The starting design is a nanobody against a PemK/MazF family toxin from a type II toxin-antitoxin system of the Rhizobium/Agrobacterium group. All structures and binding effects here are inferred by computation, not observed in experiments.

Target sequence: MAITFSPKRGAILMCDFDMSFVEPEMRKKRQVAVISIASNNHRHGAMPGTCTIIPFSTVEPKTIDPDDIFFPLGSYWSLTVPCWARCKLITTVSHARLDLVLRNGKRHPSEFLRSEHMDEIAKGINYSLGF

Starting nanobody: QVQLVESGGGLVQTGGSLRLSCAASGRIDDSWWMGWFRQAPGKEREFVSSIRWKDDRTFYANSVKGRFTISRDNAKNTVYLQMNSLKAEDTAVYYCAAVDMSDGTDGIDDVYIYWGQGTQVTVSS

Folding the sequences together gives this model.
């Protein structure tokens, strides 16, 4: 069930990428981090808005570059296994693709990335985009 | 399939030490991570420590850094948690966890986590 609130920067949410994709675009439901600022995350009344996210992946990159941010086992409750934030896969999605993280069929309040991880992601985005 | 069996829990006084063991029944190799989580009554299960089998890189929750040490014995497929300078706040059921990162799925929720049955650690003053 999609979120009905404006997501905040740093939130870890579930994103459904299976809704209308073209290969080799990202697939499946997976955790993402919201990286856009509040003014770009708002809803349009009762209608969904958009936000910009970075996905997490469990697949180790063949070459680990500065835009591959590693999260070891235990980094966050929402990230139950080792994974990478893949900054090169930065994308803007509808709130309609987003949900809270589920455990045992129950939705849990969003965790938020700590400032040190947000800083690493910012550097990774700059690297990916050539800034 | 892997089964995990914890041992070494018990009652200990504040300032004391315990060593937990977790033996895995099955092959643990370079694609695997093992670690320790704990759960106190009325609280969410929380991360304690982890080790990557490939290169022995270790990670610790801030609350245990400097007091706890994770290690492994590759020949026995066993991970250990040496707990020193124990505090009342360390009282919890400690769970061993293992993850095989070679399964080819890239979604976090698609990766299976193996859990042990837990071992009780009680720190009294």
């Amino acid at each position: 069930m999609a979120i009905t609130f404006s997501p905040k920067r740093g939130a870890i949410l579930m994103c459904d990428f299976d809704m209308s994709f073209v290969e080799p675009e990202m697939r499946k439901k997976r955790q993402v981090a919201v990286i856009s600022i509040a003014s770009n995350n708002h809803r349009h009344g009762a209608m969904p808005g958009t936000c910009t996210i970075i996905p997490f992946s469990t697949v180790e990159p063949k070459t680990i570059d500065p835009d591959d941010i590693f999260f070891p086992l235990g980094s966050y409750w929402s990230l139950t296994v080792p994974c990478w934030a893949r900054c090169k896969l930065i994308t803007t999605v509808s709130h309609a693709r987003l949900d809270l993280v589920l455990r045992n069929g129950k939705r849990h309040p969003s965790e938020f990335l700590r400032s040190e991880h947000m800083d690493e992601i910012a550097k990774g985005i700059n690297y990916s985009l050539g800034f | 399939q892997v089964q995990l069996v914890e041992s070494g829990g018990g009652l200990v006084q504040t300032g004391g030490s315990l060593r937990l063991s977790c033996a895995a029944s099955g092959r643990i190799d370079d694609s695997w991570w093992m670690g320790w989580f704990r759960q106190a009554p009325g609280k969410e299960r929380e991360f304690v420590s982890s080790i990557r089998w490939k290169d022995d890189r270790t990670f610790y929750a801030n609350s245990v850094k400097g007091r706890f040490t994770i290690s492994r014995d590759n020949a026995k497929n066993t991970v250990y948690l040496q707990m020193n300078s124990l505090k009342a706040e360390d009282t919890a059921v400690y769970y061993c966890a293992a993850v095989d990162m070679s399964d080819g799925t890239d979604g976090i929720d698609d990766v299976y986590i193996y859990w042990g049955q837990g071992t009780q650690v009680t720190v009294s003053s």

Numbering is sequential along each chain, and residues belong to the nanobody unless marked as the target's. Trp33 in CDR1, Phe47 in the framework, and Ser50 and Phe59 in CDR2 cover a hydrophobic patch around target Pro72 and Leu73. In CDR3, Val99 rests on target Val81, while Ile108 nestles among target Gln31, Phe56, Thr58, Leu79, Val81 and Cys83. Nearby, Asp106 and Asp110 form salt bridges with target Arg30 and Lys28, respectively.

## Round 1

Trp33Met + Val99Trp is predicted to bind far worse than the starting design. Trp33 originally spans target Phe70, Pro72, Leu73 and Pro82. The variant cannot be placed reliably, so its contacts are unknown, but losing that broad ring or crowding position 99 could spoil the fit.

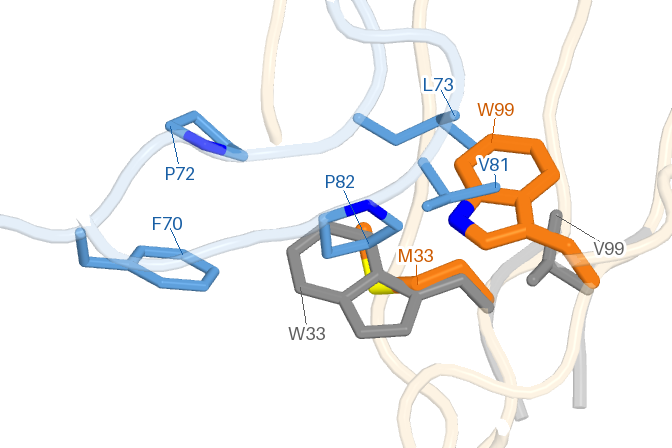
Trp33Met + Val99Trp overlaid on the earlier pose near target Pro72, Leu73 and Val81, with old side chains gray, new ones orange and target residues blue. Throughout, dashed lines are the polar contacts of just the one model drawn; the text goes by what most predictions agree on, which may be fewer bonds.

## Round 2

Gly104Arg + Ile108Pro is predicted to bind better and becomes the best design so far. Arg104 grazes target Thr58 and Val59, where glycine had no lasting contact. Pro108 stays in the pocket but loses target Leu79 and Val81, while framework Phe37 gains target Gly74 and Thr80. With Asp110's salt bridge also gone, the contacts do not clearly explain the gain.

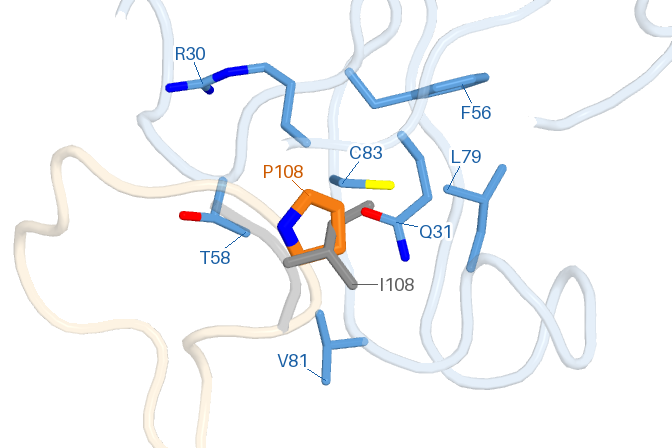
Ile108Pro among target Gln31, Phe56, Thr58 and Cys83.

## Round 3

With Gly107Ile + Asp110Glu, predicted binding is far worse. Ile107 enters the pocket that position 108 occupied, and Glu110 meets target Asn104. The nanobody shifts, taking Trp33 off target Pro72 and Leu73. A second hydrophobic residue may compete for the pocket and pull the loop out of register.

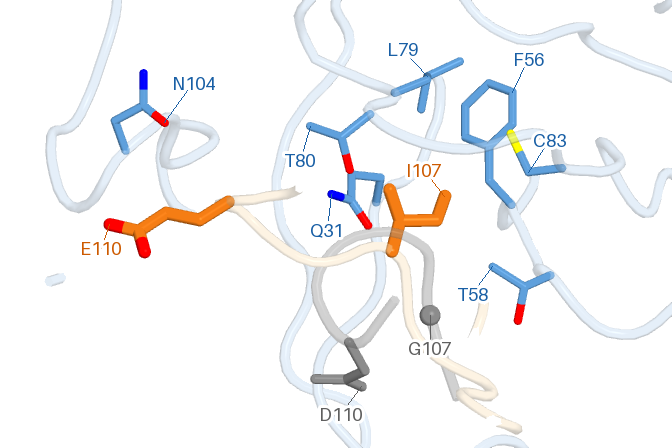
Gly107Ile + Asp110Glu with target Gln31, Phe56, Leu79 and Asn104.

## Round 4

Pro108Ile + Asp109Pro is also predicted to bind far worse. Ile108 lies outside the pocket against target Arg30, and position 109 trades its hydrogen bond to target Gln31 for contact with target Val81. Again the pose moves and Trp33 loses contacts, perhaps because proline constrains the backbone badly at 109.

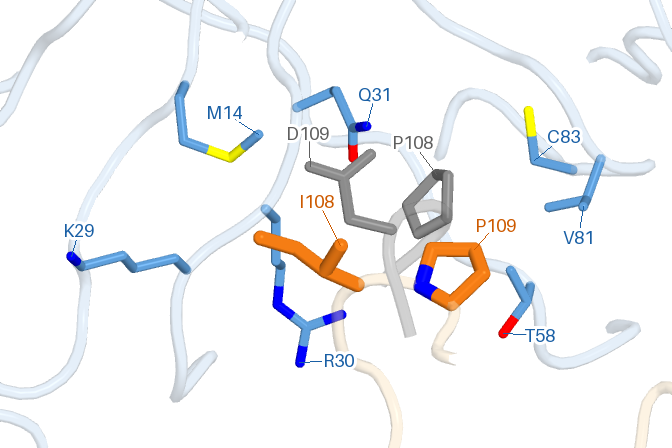
Pro108Ile + Asp109Pro near target Arg30, Gln31 and Val81.

## Round 5

Gly107Ser + Pro108Ile + Asp110Glu + Tyr112Glu is predicted to bind better, and all four substitutions carry forward. Ser107 hydrogen-bonds to the backbone of target Lys29, and Ile108 recovers target Leu79 and Val81. Glu110, longer than aspartate, reaches target Lys28 for a salt bridge, while position 112 stays off the interface. Unchanged Asp109 also pairs with target Arg103. Fuller packing and charge pairing may both contribute.

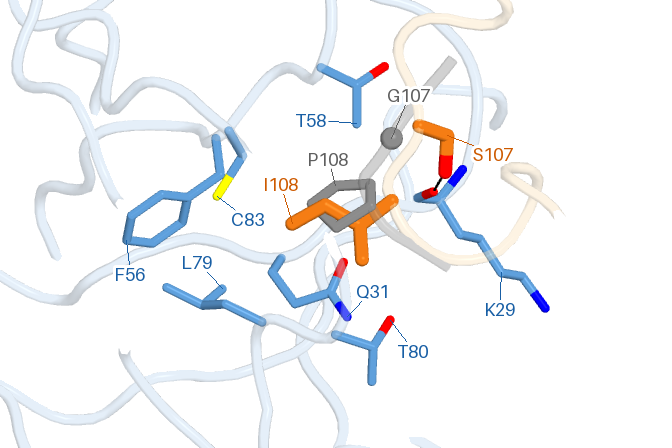
Gly107Ser + Pro108Ile beside target Lys29, Gln31 and Leu79.

## Round 6

Arg52Tyr + Asp109Gln is predicted to bind worse than the round 5 design. In CDR2, position 52 loses its faint contact with target Phe70. Neutral Gln109 leans on target Met14, giving up the bonds to target Gln31 and Arg103. Either substitution could be responsible.

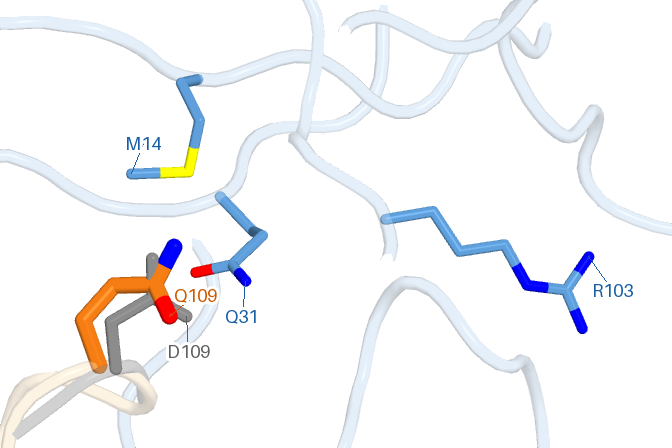
Asp109Gln with target Met14, Gln31 and Arg103.

## Round 7

The prediction for Arg52Trp + Met101Asn is far worse binding. Trp52 only brushes target Glu60. In CDR3, Asn101 gains a hydrogen bond to the backbone of target Thr58 but loses methionine's packing against target Pro82. A short polar side chain may be a poor replacement for that hydrophobic cover, though its effect is not isolated.

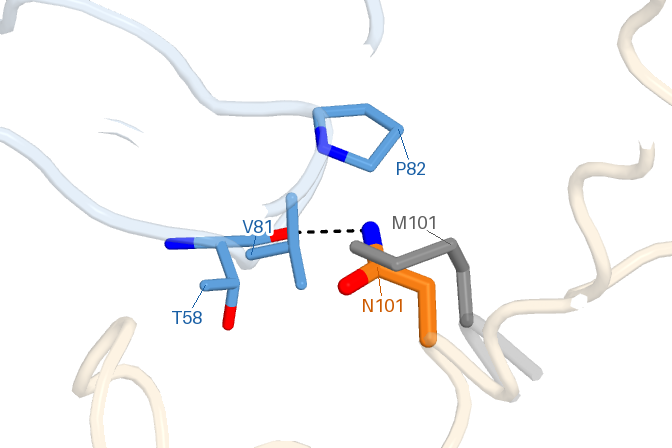
Met101Asn near target Thr58, Val81 and Pro82.

## Round 8

Asp109Glu + Ile113Val is predicted to bind about as well as the best design so far and is not kept. Glu109 preserves the charge and the bonds to target Gln31 and Arg103, adding contact with target Met14. At the end of CDR3, the smaller Val113 largely withdraws from target Thr80 and Val81.

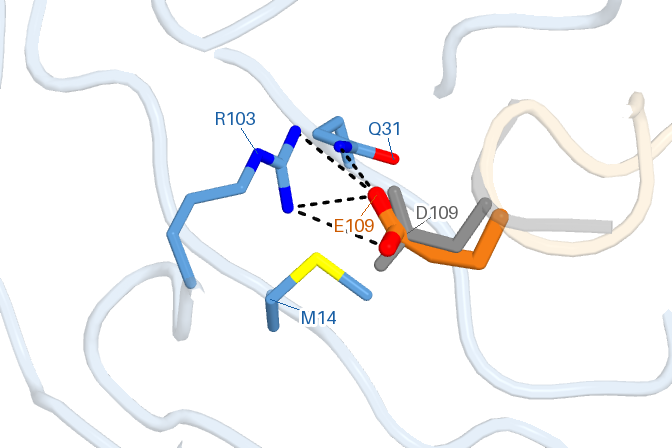
Asp109Glu beside target Met14, Gln31 and Arg103.

## Round 9

Arg52Pro + Asp109Arg is predicted to bind worse. Pro52 makes no stable contact. Arg109 loses aspartate's polar bonds and lies against target Met14 and Lys29, bringing two positive charges together. Repulsion is plausible, as is a disturbance of CDR2 by proline.

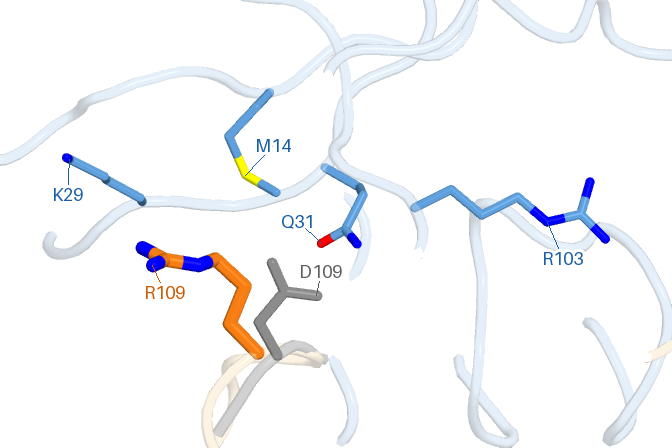
Asp109Arg among target Met14, Lys29, Gln31 and Arg103.

## Round 10

Arg104Gly + Asp109Ser leaves predicted binding about the same and is not adopted. Position 104 skims target Val59 either way. Ser109 loses the bonds to target Gln31 and Arg103, while framework Glu44 picks up target Arg103 and Asn104. An acid at 109 thus seems dispensable here, which raises suspicion of position 52 in rounds 6 and 9.

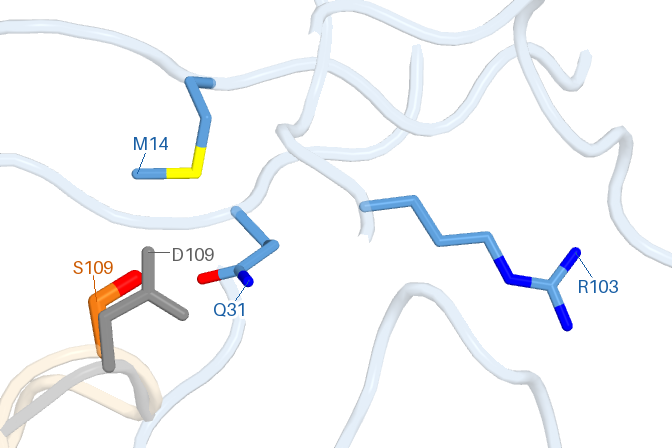
Asp109Ser near target Met14, Gln31 and Arg103.

## Round 11

Asp106Leu + Ile113Val is predicted to bind better, giving a new best design so far. Leu106 gives up salt bridges to target Lys28 and Arg30 but keeps a backbone hydrogen bond to target Thr58. Val113 again loosens its contacts. Elsewhere, Glu44 replaces Asp109 as the salt-bridge partner of target Arg103, and Met101 gains target Val81. The benefit may come from this wider rearrangement, since neither new side chain adds packing.

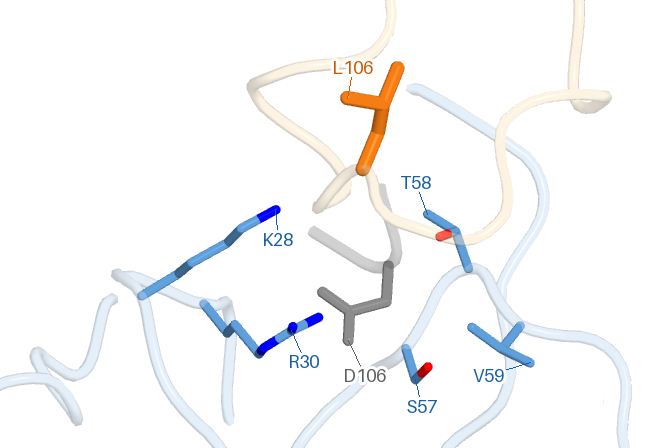
Asp106Leu with target Lys28, Arg30 and Thr58.

## Round 12

Arg104Met + Ser107Phe is predicted to bind worse than the round 11 design. Met104 still touches target Val59 but lacks the hydrogen bond that Arg104 now makes to the backbone of target Glu60. Phe107 spreads from target Arg30 onto target Arg27 and Lys28, while Thr105 and Glu110 lose contacts with that lysine. The ring may disturb this charged stretch.

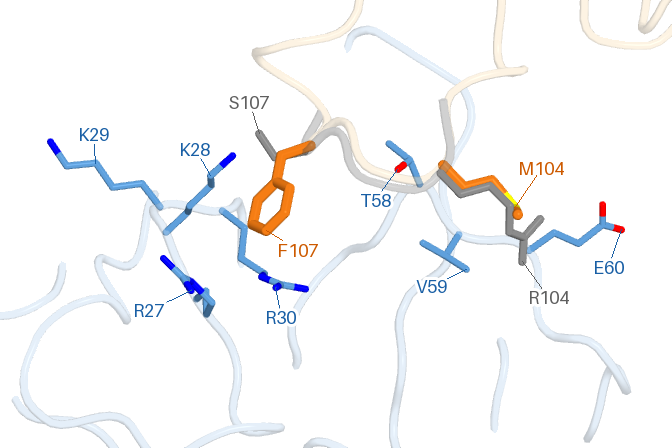
Arg104Met + Ser107Phe near target Lys28, Arg30, Val59 and Glu60.

## Round 13

For Arg104Gly + Leu106Asp + Ser107Gly + Asp109Pro, predicted binding is far worse. Asp106 regains its salt bridge to target Arg30, and Gly107's backbone bonds to target Thr58. However, Gly104 loses its contacts, Pro109 drops the bond to target Gln31, and Trp33 slips off target Pro72 and Leu73. The shift echoes round 4, which also has proline at 109.

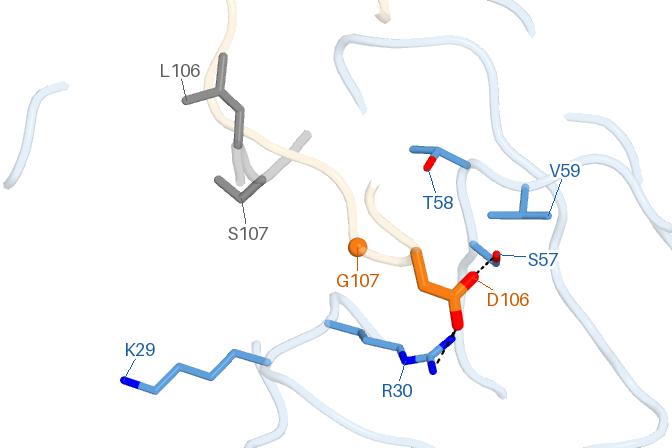
Leu106Asp + Ser107Gly near target Arg30 and Thr58, with the old binder overlaid on the new pose.

## Round 14

Leu106Ile + Asp109Arg is predicted to bind far worse. Ile106 packs against target Arg30 and Thr58 but loses its backbone hydrogen bond, and Arg109 scarcely reaches target Gln31. Glu44's salt bridge and Arg104's contacts also disappear, suggesting that the disruption spreads beyond the substituted sites.

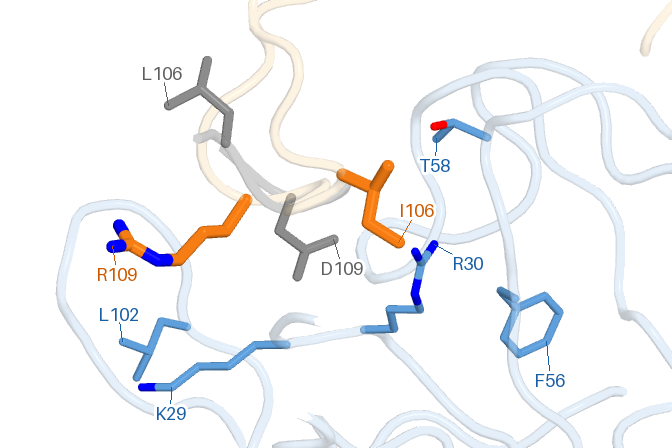
Leu106Ile + Asp109Arg near target Arg30, Thr58 and Leu102, with the old binder overlaid on the new pose.

## Round 15

Val99Ile + Glu110Gly is likewise predicted to bind far worse. No dependable pose emerges, so explanations are tentative. Isoleucine adds bulk where valine meets target Val81, and glycine removes the acid that pairs with target Lys28.

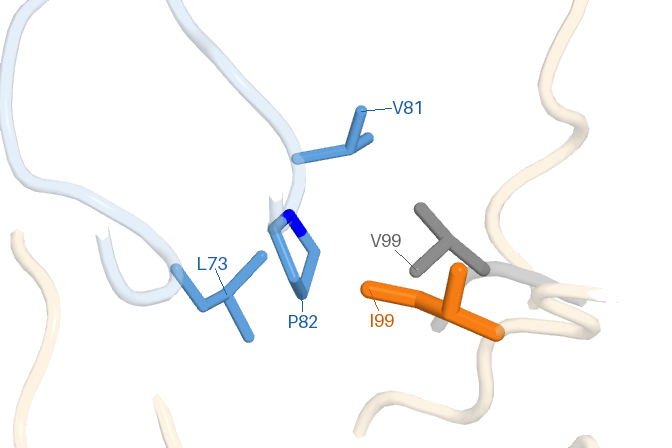
Val99Ile with target Leu73, Val81 and Pro82.

## Round 16

Phe59Leu + Val99Leu gives far worse predicted binding. Leu59 still contacts target Pro72, and Leu99 adds target Leu73 while keeping target Val81. Arg104 loses its hydrogen bond, but the contacts hardly explain so large a drop. Side-chain shape may matter more here than hydrophobicity alone.

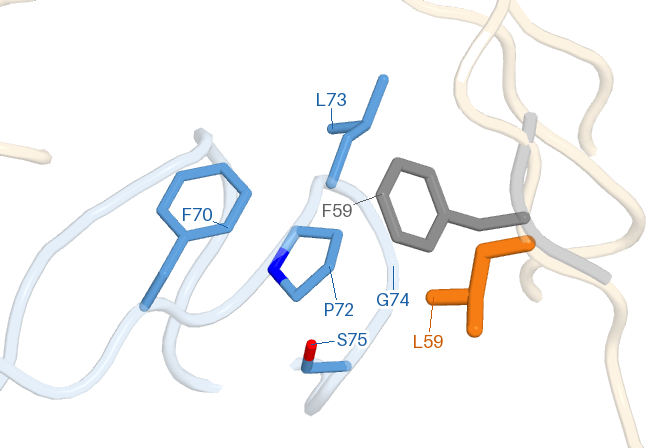
Phe59Leu beside target Phe70, Pro72 and Leu73.

## Round 17

Arg52Pro + Arg104Gln + Ile108Asn + Asp109Arg is predicted to bind far worse. Its placement on the target is uncertain. Polar asparagine probably suits Ile108's largely hydrophobic pocket poorly, but the variant also repeats round 9's pair and replaces the arginine that bonds to target Glu60.

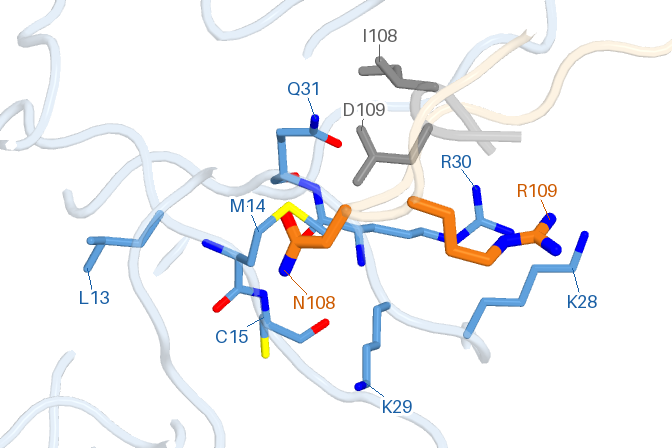
Ile108Asn + Asp109Arg overlaid on the earlier pose near target Met14, Lys29 and Gln31.

## Round 18

Trp33Tyr + Ile108Leu + Asp109Asn + Val113Ile is predicted to bind far worse. Leu108 fills the pocket, Asn109 keeps the bond to target Gln31, and Ile113 rests on target Val81. The smaller ring of Tyr33, however, loses target Pro72 and Leu73, a plausible cause that this combination cannot isolate.

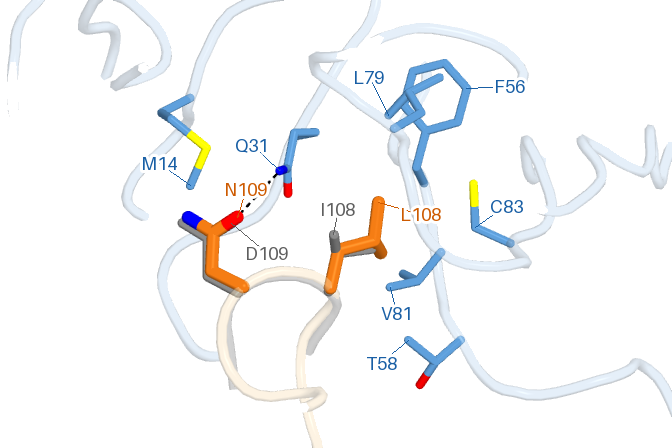
Ile108Leu + Asp109Asn among target Gln31, Phe56, Thr58 and Val81.

## The final design

The best design overall comes from round 11 and is predicted to bind far better than the start, with a confidently modelled interface. It carries Gly104Arg + Asp106Leu + Gly107Ser + Asp110Glu + Tyr112Glu + Ile113Val.

Final nanobody: QVQLVESGGGLVQTGGSLRLSCAASGRIDDSWWMGWFRQAPGKEREFVSSIRWKDDRTFYANSVKGRFTISRDNAKNTVYLQMNSLKAEDTAVYYCAAVDMSDRTLSIDEVEVYWGQGTQVTVSS

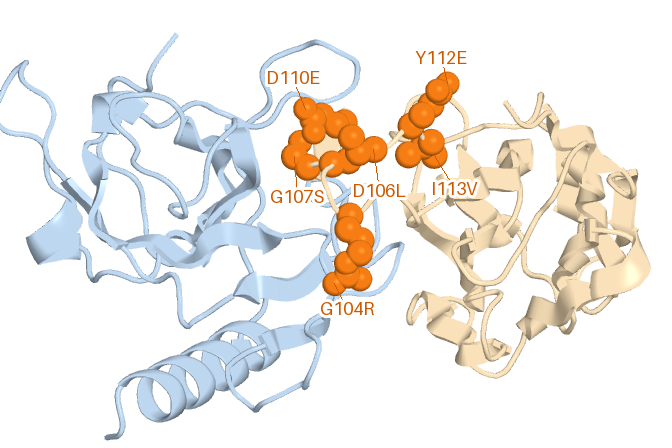
The final complex, with the target pale blue, the binder pale orange and side chains that differ from the start as orange spheres.

## What this target wants

The predictions favor keeping two hydrophobic anchors. One is the face covering target Pro72, Leu73, Val81 and Pro82, with tryptophan at 33, aromatic rings at 47 and 59, compact valine at 99 and methionine at 101. The other is a nonpolar residue at 108, isoleucine in the final design, seated beside target Thr58 and Cys83.

Around these, the predictions favor glutamates at 110 and 44 facing target Lys28 and Arg103, a small residue at 107, and a backbone hydrogen bond from 106 to target Thr58. Arg104 adds a bond to the backbone of target Glu60. Position 109 suits aspartate and appears to tolerate glutamate or serine.

The changes to avoid are enlarging Val99, shrinking Trp33, replacing Arg52, adding a bulky hydrophobic residue at 107, and putting proline or arginine at 109. Each appears only alongside other substitutions, so these warnings rest on recurring patterns in the predictions.